The target is a GyrI-like domain-containing protein from Eubacteriales.

Target sequence: MKLIELPALPIAFLRRTGPYGPENRALVERLKRLARDADLLDAGSVIFCAAWDDPACTPPEACRYDACLVLRLAARLPDTRSGYLPDGRYVCFTVPHTPEALSEIYGTAVRTVGCCGLSADPSRPMLEAYPLSLVQRGRCQFYVPVL

Starting minibinder: PPTLEDLKREIKVAIVLAVMNGLRKDLYENILRLMKKEFPGFTEKELRGPIVEGIEAYKQNSDEDDEEDQ

Nothing here comes from a binding experiment: every structure and every outcome is a computed prediction.

What does E38L do in the binder's second helix? It is expected to reduce affinity. Binder Glu38 rests against target Leu73, whereas leucine gives up that contact and only grazes target Arg72. An acidic side chain may be the better neighbor for that arginine.

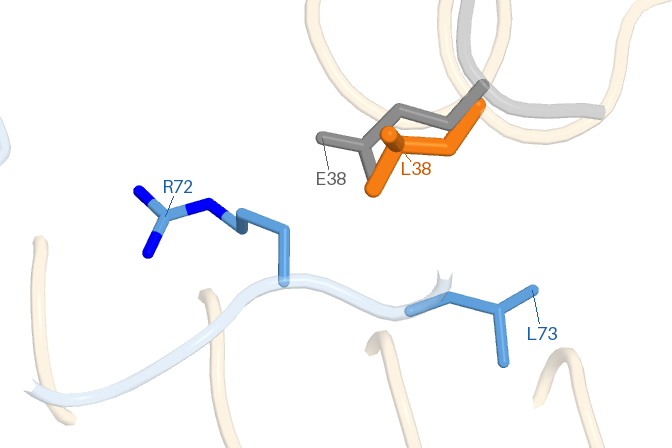
E38L beside target Arg72 and Leu73, with the old side chain gray, the new one orange and target residues blue. Only one of the repeated predictions is pictured each time, with dashes for its possible hydrogen bonds; the description keeps to bonds found in a majority of the models.

How about K12L, in the first helix? Computed binding is about the same, so the starting design stays the incumbent. Leucine loses the lysine's contact with target Pro7, but binder Val16, Asn21 and Asn61 pick up target Leu9, Ser133 and Glu5, respectively, which may compensate.

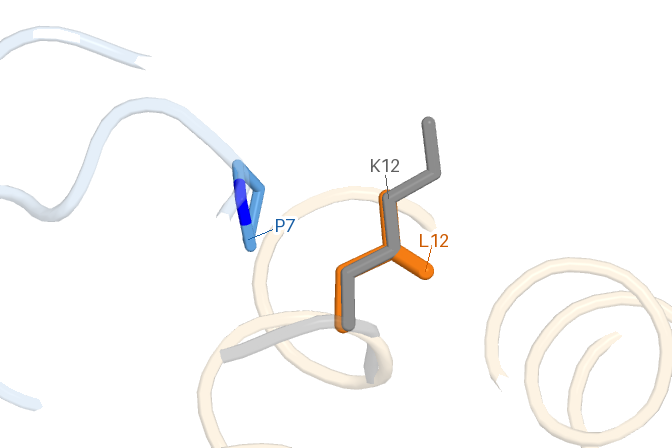
K12L beside target Pro7.

What happens with N61K, in the third helix? Predicted affinity is higher, and this design becomes the incumbent. Binder Asn61 hardly reaches target Glu5, while Lys61 lies against it and forms a hydrogen bond between the two backbones. Lysine's length and positive charge plausibly help it settle beside this acidic strand residue. Elsewhere, binder Glu10 gains a salt bridge to target Arg72, Val16 meets target Leu9, and Asn21 bonds to the backbone of target Ser45.

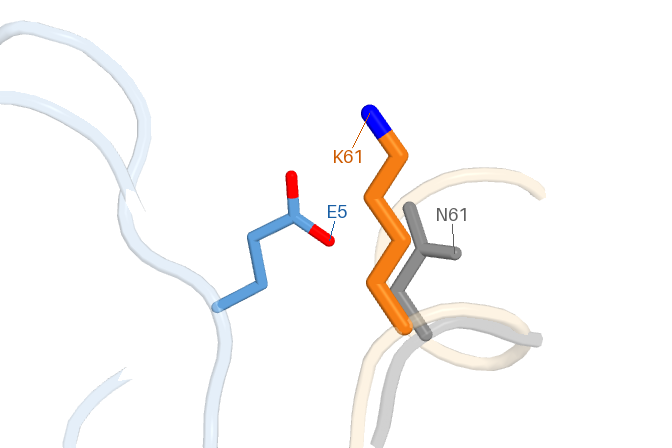
N61K beside target Glu5.

With Lys61 carried forward, how does V13I/E38L/A57E fare? It gives a predicted loss. Binder Ile13 adds target Leu9 to valine's contact with Pro10, and position 57 makes no lasting contact either way. But Leu38 cannot keep the salt bridge that the incumbent's Glu38 makes to target Arg72, and binder Glu10 loses its bridge too. E38L is a likely contributor, given its earlier result alone.

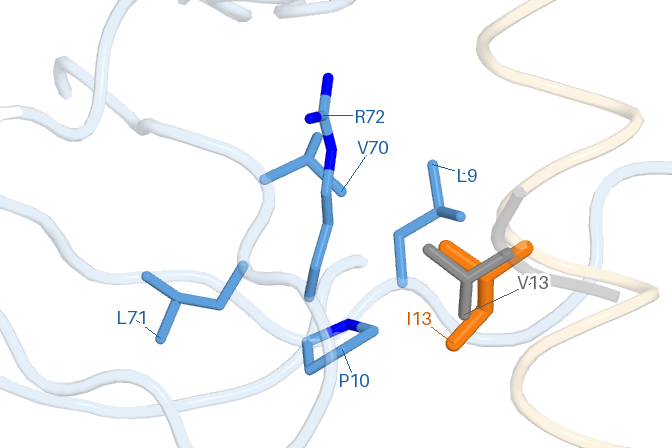
V13I among target Leu9, Pro10, Val70, Leu71 and Arg72.

What comes of E10L/V16T/M35L? Computed binding goes down. Binder Leu10 still touches target Leu73, but lacks glutamate's hydrogen bond to that residue's backbone and its salt bridge to Arg72. The binder's more polar Thr16 keeps target Pro7 and loses Leu9, while binder position 35 stays marginal. This design alone cannot divide the blame.

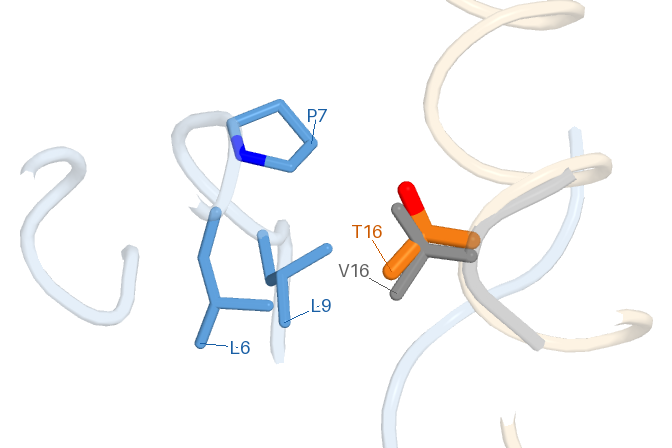
V16T near target Leu6, Pro7 and Leu9.

And E10L by itself? It too is predicted to bind worse. The polar links to target Arg72 and Leu73 vanish again, as do binder Glu38's salt bridge and Lys61's backbone bond. The site seems to call for a carboxylate, which can both pair with a charge and accept a hydrogen bond. Leucine does neither.

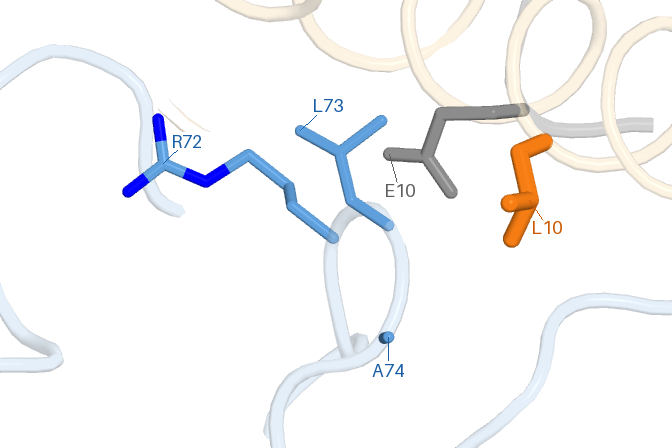
E10L beside target Arg72, Leu73 and Ala74.

Where does L34F/F39E/D63N lead? To a large predicted loss. Binder Phe34 gains contact with target Arg72, but Glu39 scarcely reaches target Leu73, which Phe39 covered, and Asn63 lets go of target Lys2. Binder Glu10 also loses its polar links. Putting a charge in place of a ring beside a hydrophobic leucine looks costly, though no edit is isolated here.

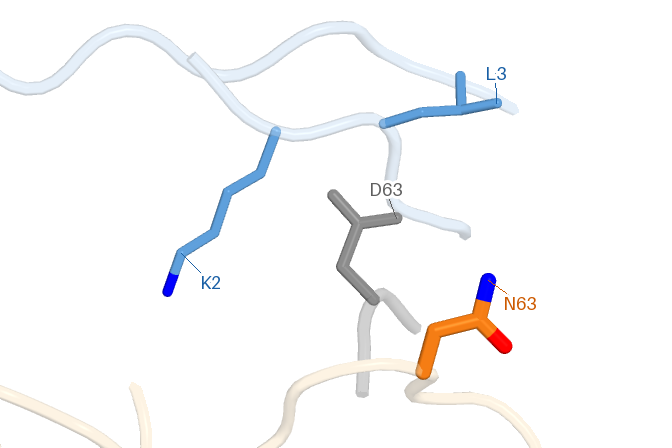
D63N near target Lys2 and Leu3.

What is the effect of E10D/A14V/N21K? Predicted affinity is far lower. Binder Asp10 preserves glutamate's interactions, and Val14 gains contact with target Arg72, so suspicion falls on N21K. Binder Asn21 hydrogen-bonds to the backbones of target Gly44, Ser45, Leu132 and Ser133, while lysine is left with a Gly44 contact and a backbone hydrogen bond to Ser133. A compact amide that both donates and accepts probably suits this spot better than a long, charged chain.

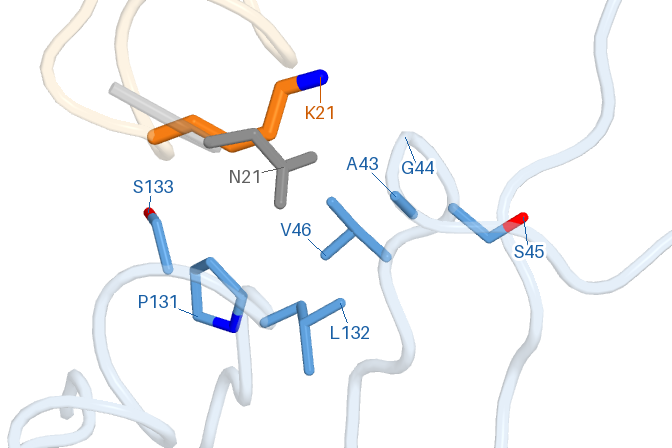
N21K among target Gly44, Ser45, Pro131, Leu132 and Ser133.

How does L17V/Y58Q/S62N compare with the incumbent? It is predicted to bind worse. Binder Leu17 spans target Val46, Val70 and Arg72, and the shorter valine misses Val70, perhaps leaving this hydrophobic patch underfilled. Binder Glu10 loses its salt bridge as well. The other edits involve only glancing contacts: Gln58 leaves target Ile4, and Asn62 still brushes target Leu3 and Ile4.

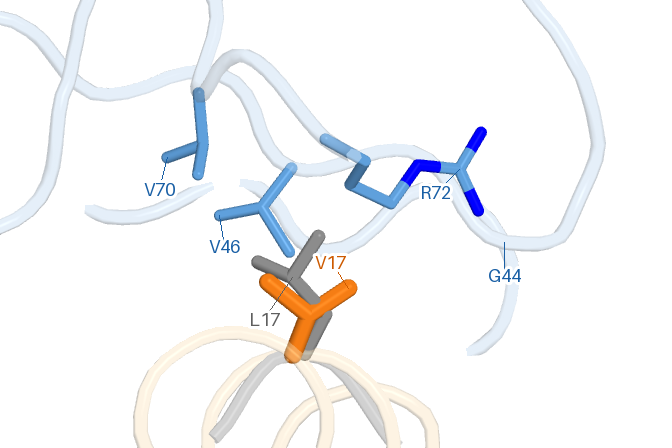
L17V near target Gly44, Val46, Val70 and Arg72.

What about L34T, in the second helix? This edit is expected to reduce affinity. Both side chains only skim target Arg72, so direct contacts do not explain it. The effect may be indirect, since binder Leu17 loses target Arg72 and binder Asn21 loses its bond to target Ser45.

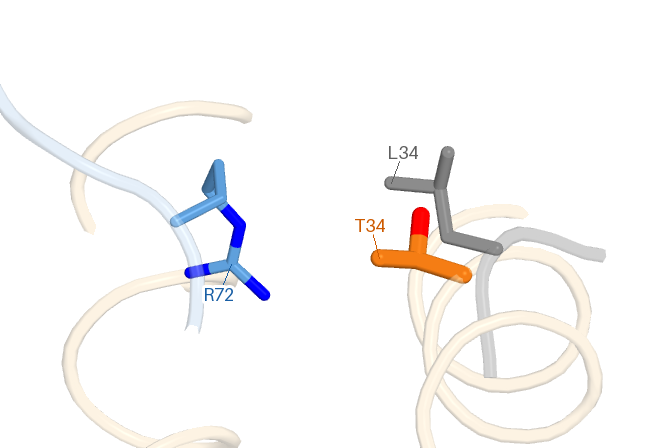
L34T beside target Arg72.

What does V16S/N21F/D63L bring? Computed binding goes down sharply. The binder can no longer be placed reliably on the target, so its new contacts cannot be read. Phenylalanine's side chain cannot make the hydrogen bonds of binder Asn21, and serine offers target Pro7 and Leu9 less hydrophobic surface than valine, but any of the edits could contribute.

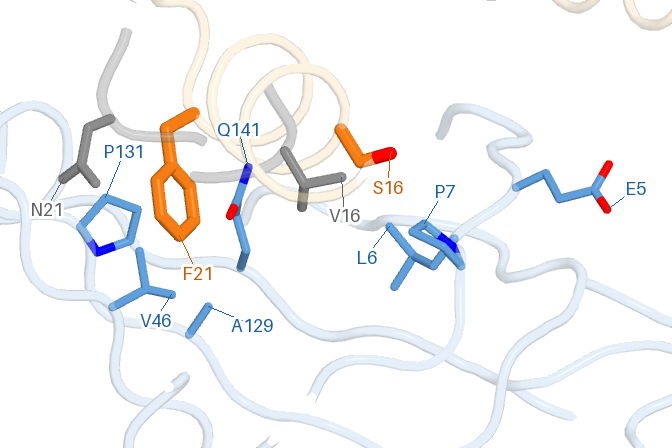
N21F and V16S with target Leu6, Pro7, Val46, Pro131 and neighbors.

How does the design respond to M20F, in the first helix? Predicted affinity is lower. The ring keeps methionine's contacts with target Val46, Phe48, Pro131 and Tyr143, and even adds Ala129. Next door, however, binder Asn21 loses target Pro131 and its bonds to target Ser45 and Leu132. Flexible methionine may fill the pocket without disturbing its neighbor as a rigid ring does.

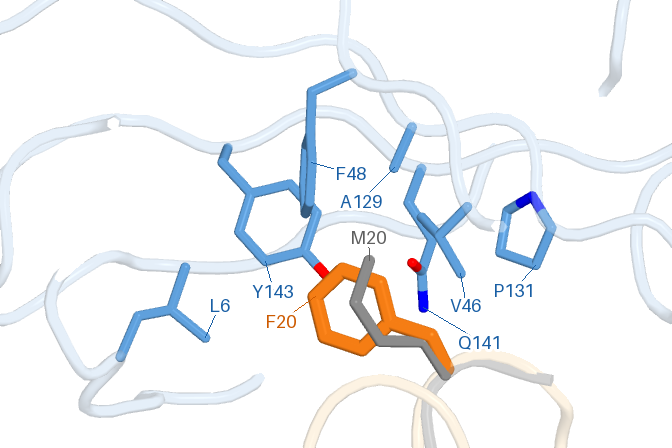
M20F among target Val46, Phe48, Ala129, Pro131 and Tyr143.

What follows from V13A/A14G/L34Q? The design is predicted to bind far worse. Binder Ala13 loses valine's hold on target Pro10, and Gly14 makes no lasting contact. Binder Gln34 now leans on target Arg72, but Glu10 and Leu17 of the binder no longer do. Lost bulk and glycine's tendency to loosen a helix could both matter.

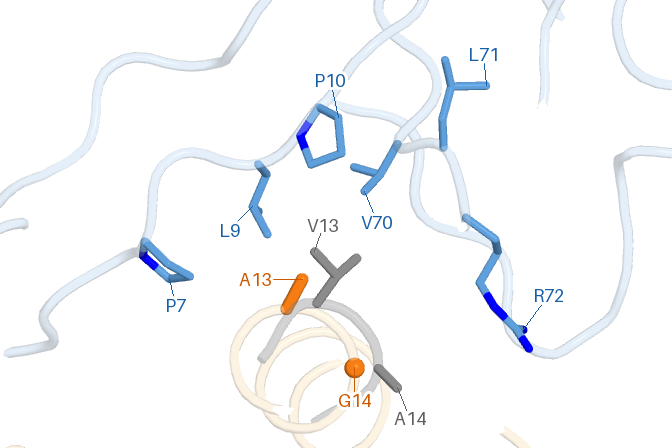
V13A and A14G near target Pro7, Leu9, Pro10 and Arg72.

What does D63G do in the binder's tail? Predicted affinity is essentially unchanged, and the incumbent stays. The contact with target Lys2 disappears, as does binder Lys61's backbone bond to target Glu5. That bond alone is therefore unlikely to explain the predicted gain from N61K.

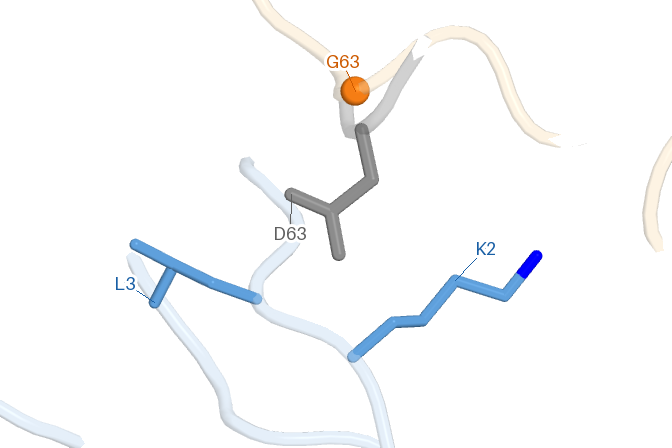
D63G near target Lys2 and Leu3.

How does E10P turn out? It brings a predicted loss. Like leucine at this position, proline touches target Leu73 but forfeits the bond to its backbone and the salt bridge to target Arg72. Proline may also strain the helix, though the missing carboxylate is the explanation that fits both edits.

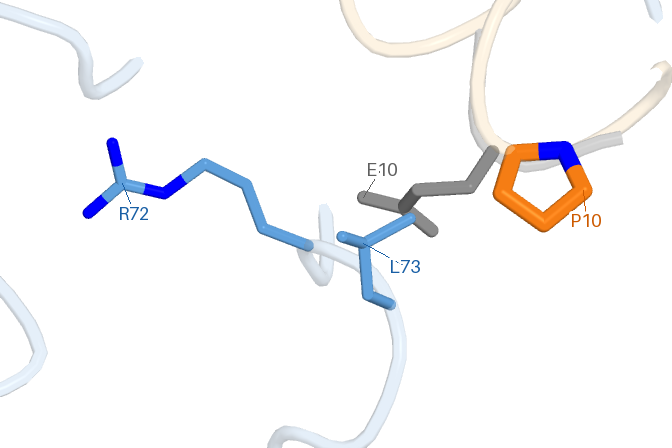
E10P beside target Arg72 and Leu73.

What happens with V13I/L23K/S62A? Computed binding goes up, making this the new incumbent. Binder Ala62 sits against target Ile4, which serine only brushed, and a methyl group plausibly suits that hydrophobic partner. Binder Ile13 keeps the contact with target Pro10, and position 23 has no lasting target contact before or after. No single edit can take the credit, and V13I also appears in an earlier design with a predicted loss.

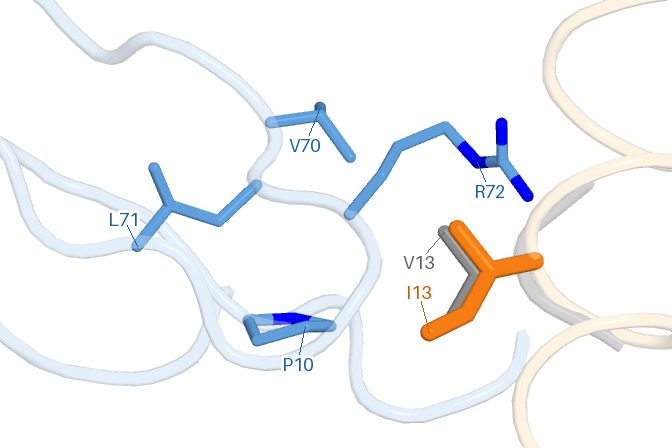
V13I near target Pro10, Val70, Leu71 and Arg72.

The best design overall carries V13I/L23K/N61K/S62A. It is predicted to bind far better than the starting design, with a confidently modelled interface.

Final sequence: PPTLEDLKREIKIAIVLAVMNGKRKDLYENILRLMKKEFPGFTEKELRGPIVEGIEAYKQKADEDDEEDQ

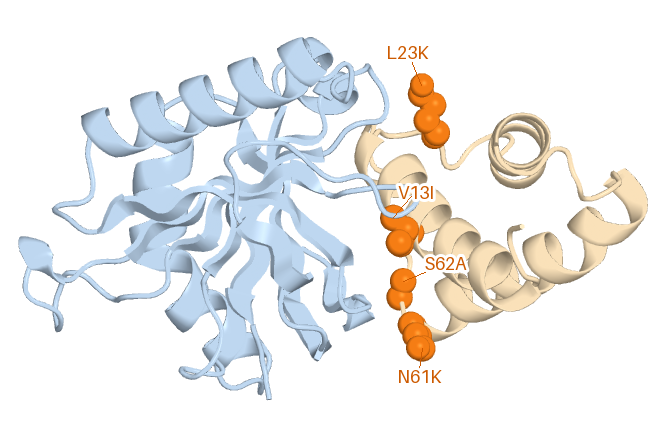
The final complex, with the target pale blue, the binder pale orange and side chains that differ from the start as orange spheres.

The predictions favor a binder whose first helix carries most of the interface. They favor hydrophobic side chains at binder positions 13 and 16 against target Pro7, Leu9 and Pro10, leucine at 17 to reach target Val46 and Val70, and methionine at 20 in the pocket lined by target Phe48 and Tyr143. Polar anchors flank this stripe: an acid at binder position 10 for target Arg72 and the Leu73 backbone, and asparagine at 21 for the target backbone around Gly44 and Ser133.

Beyond that helix, the favored design places binder Glu38 and Phe39 against the target's Arg72–Leu73 loop and retains binder Leu34. Its Tyr58, Lys61, Ala62 and Asp63 follow the target strand from Leu3 to Glu5, with N61K the only edit expected to enhance affinity when tried alone. Binder positions 12 and 63 appear to tolerate some change. The predictions argue against removing the acids at binder positions 10 and 38 or putting phenylalanine at 20. On the weaker evidence of combined edits, they also discourage replacing binder Asn21 or Phe39 and shrinking the first helix's hydrophobic face.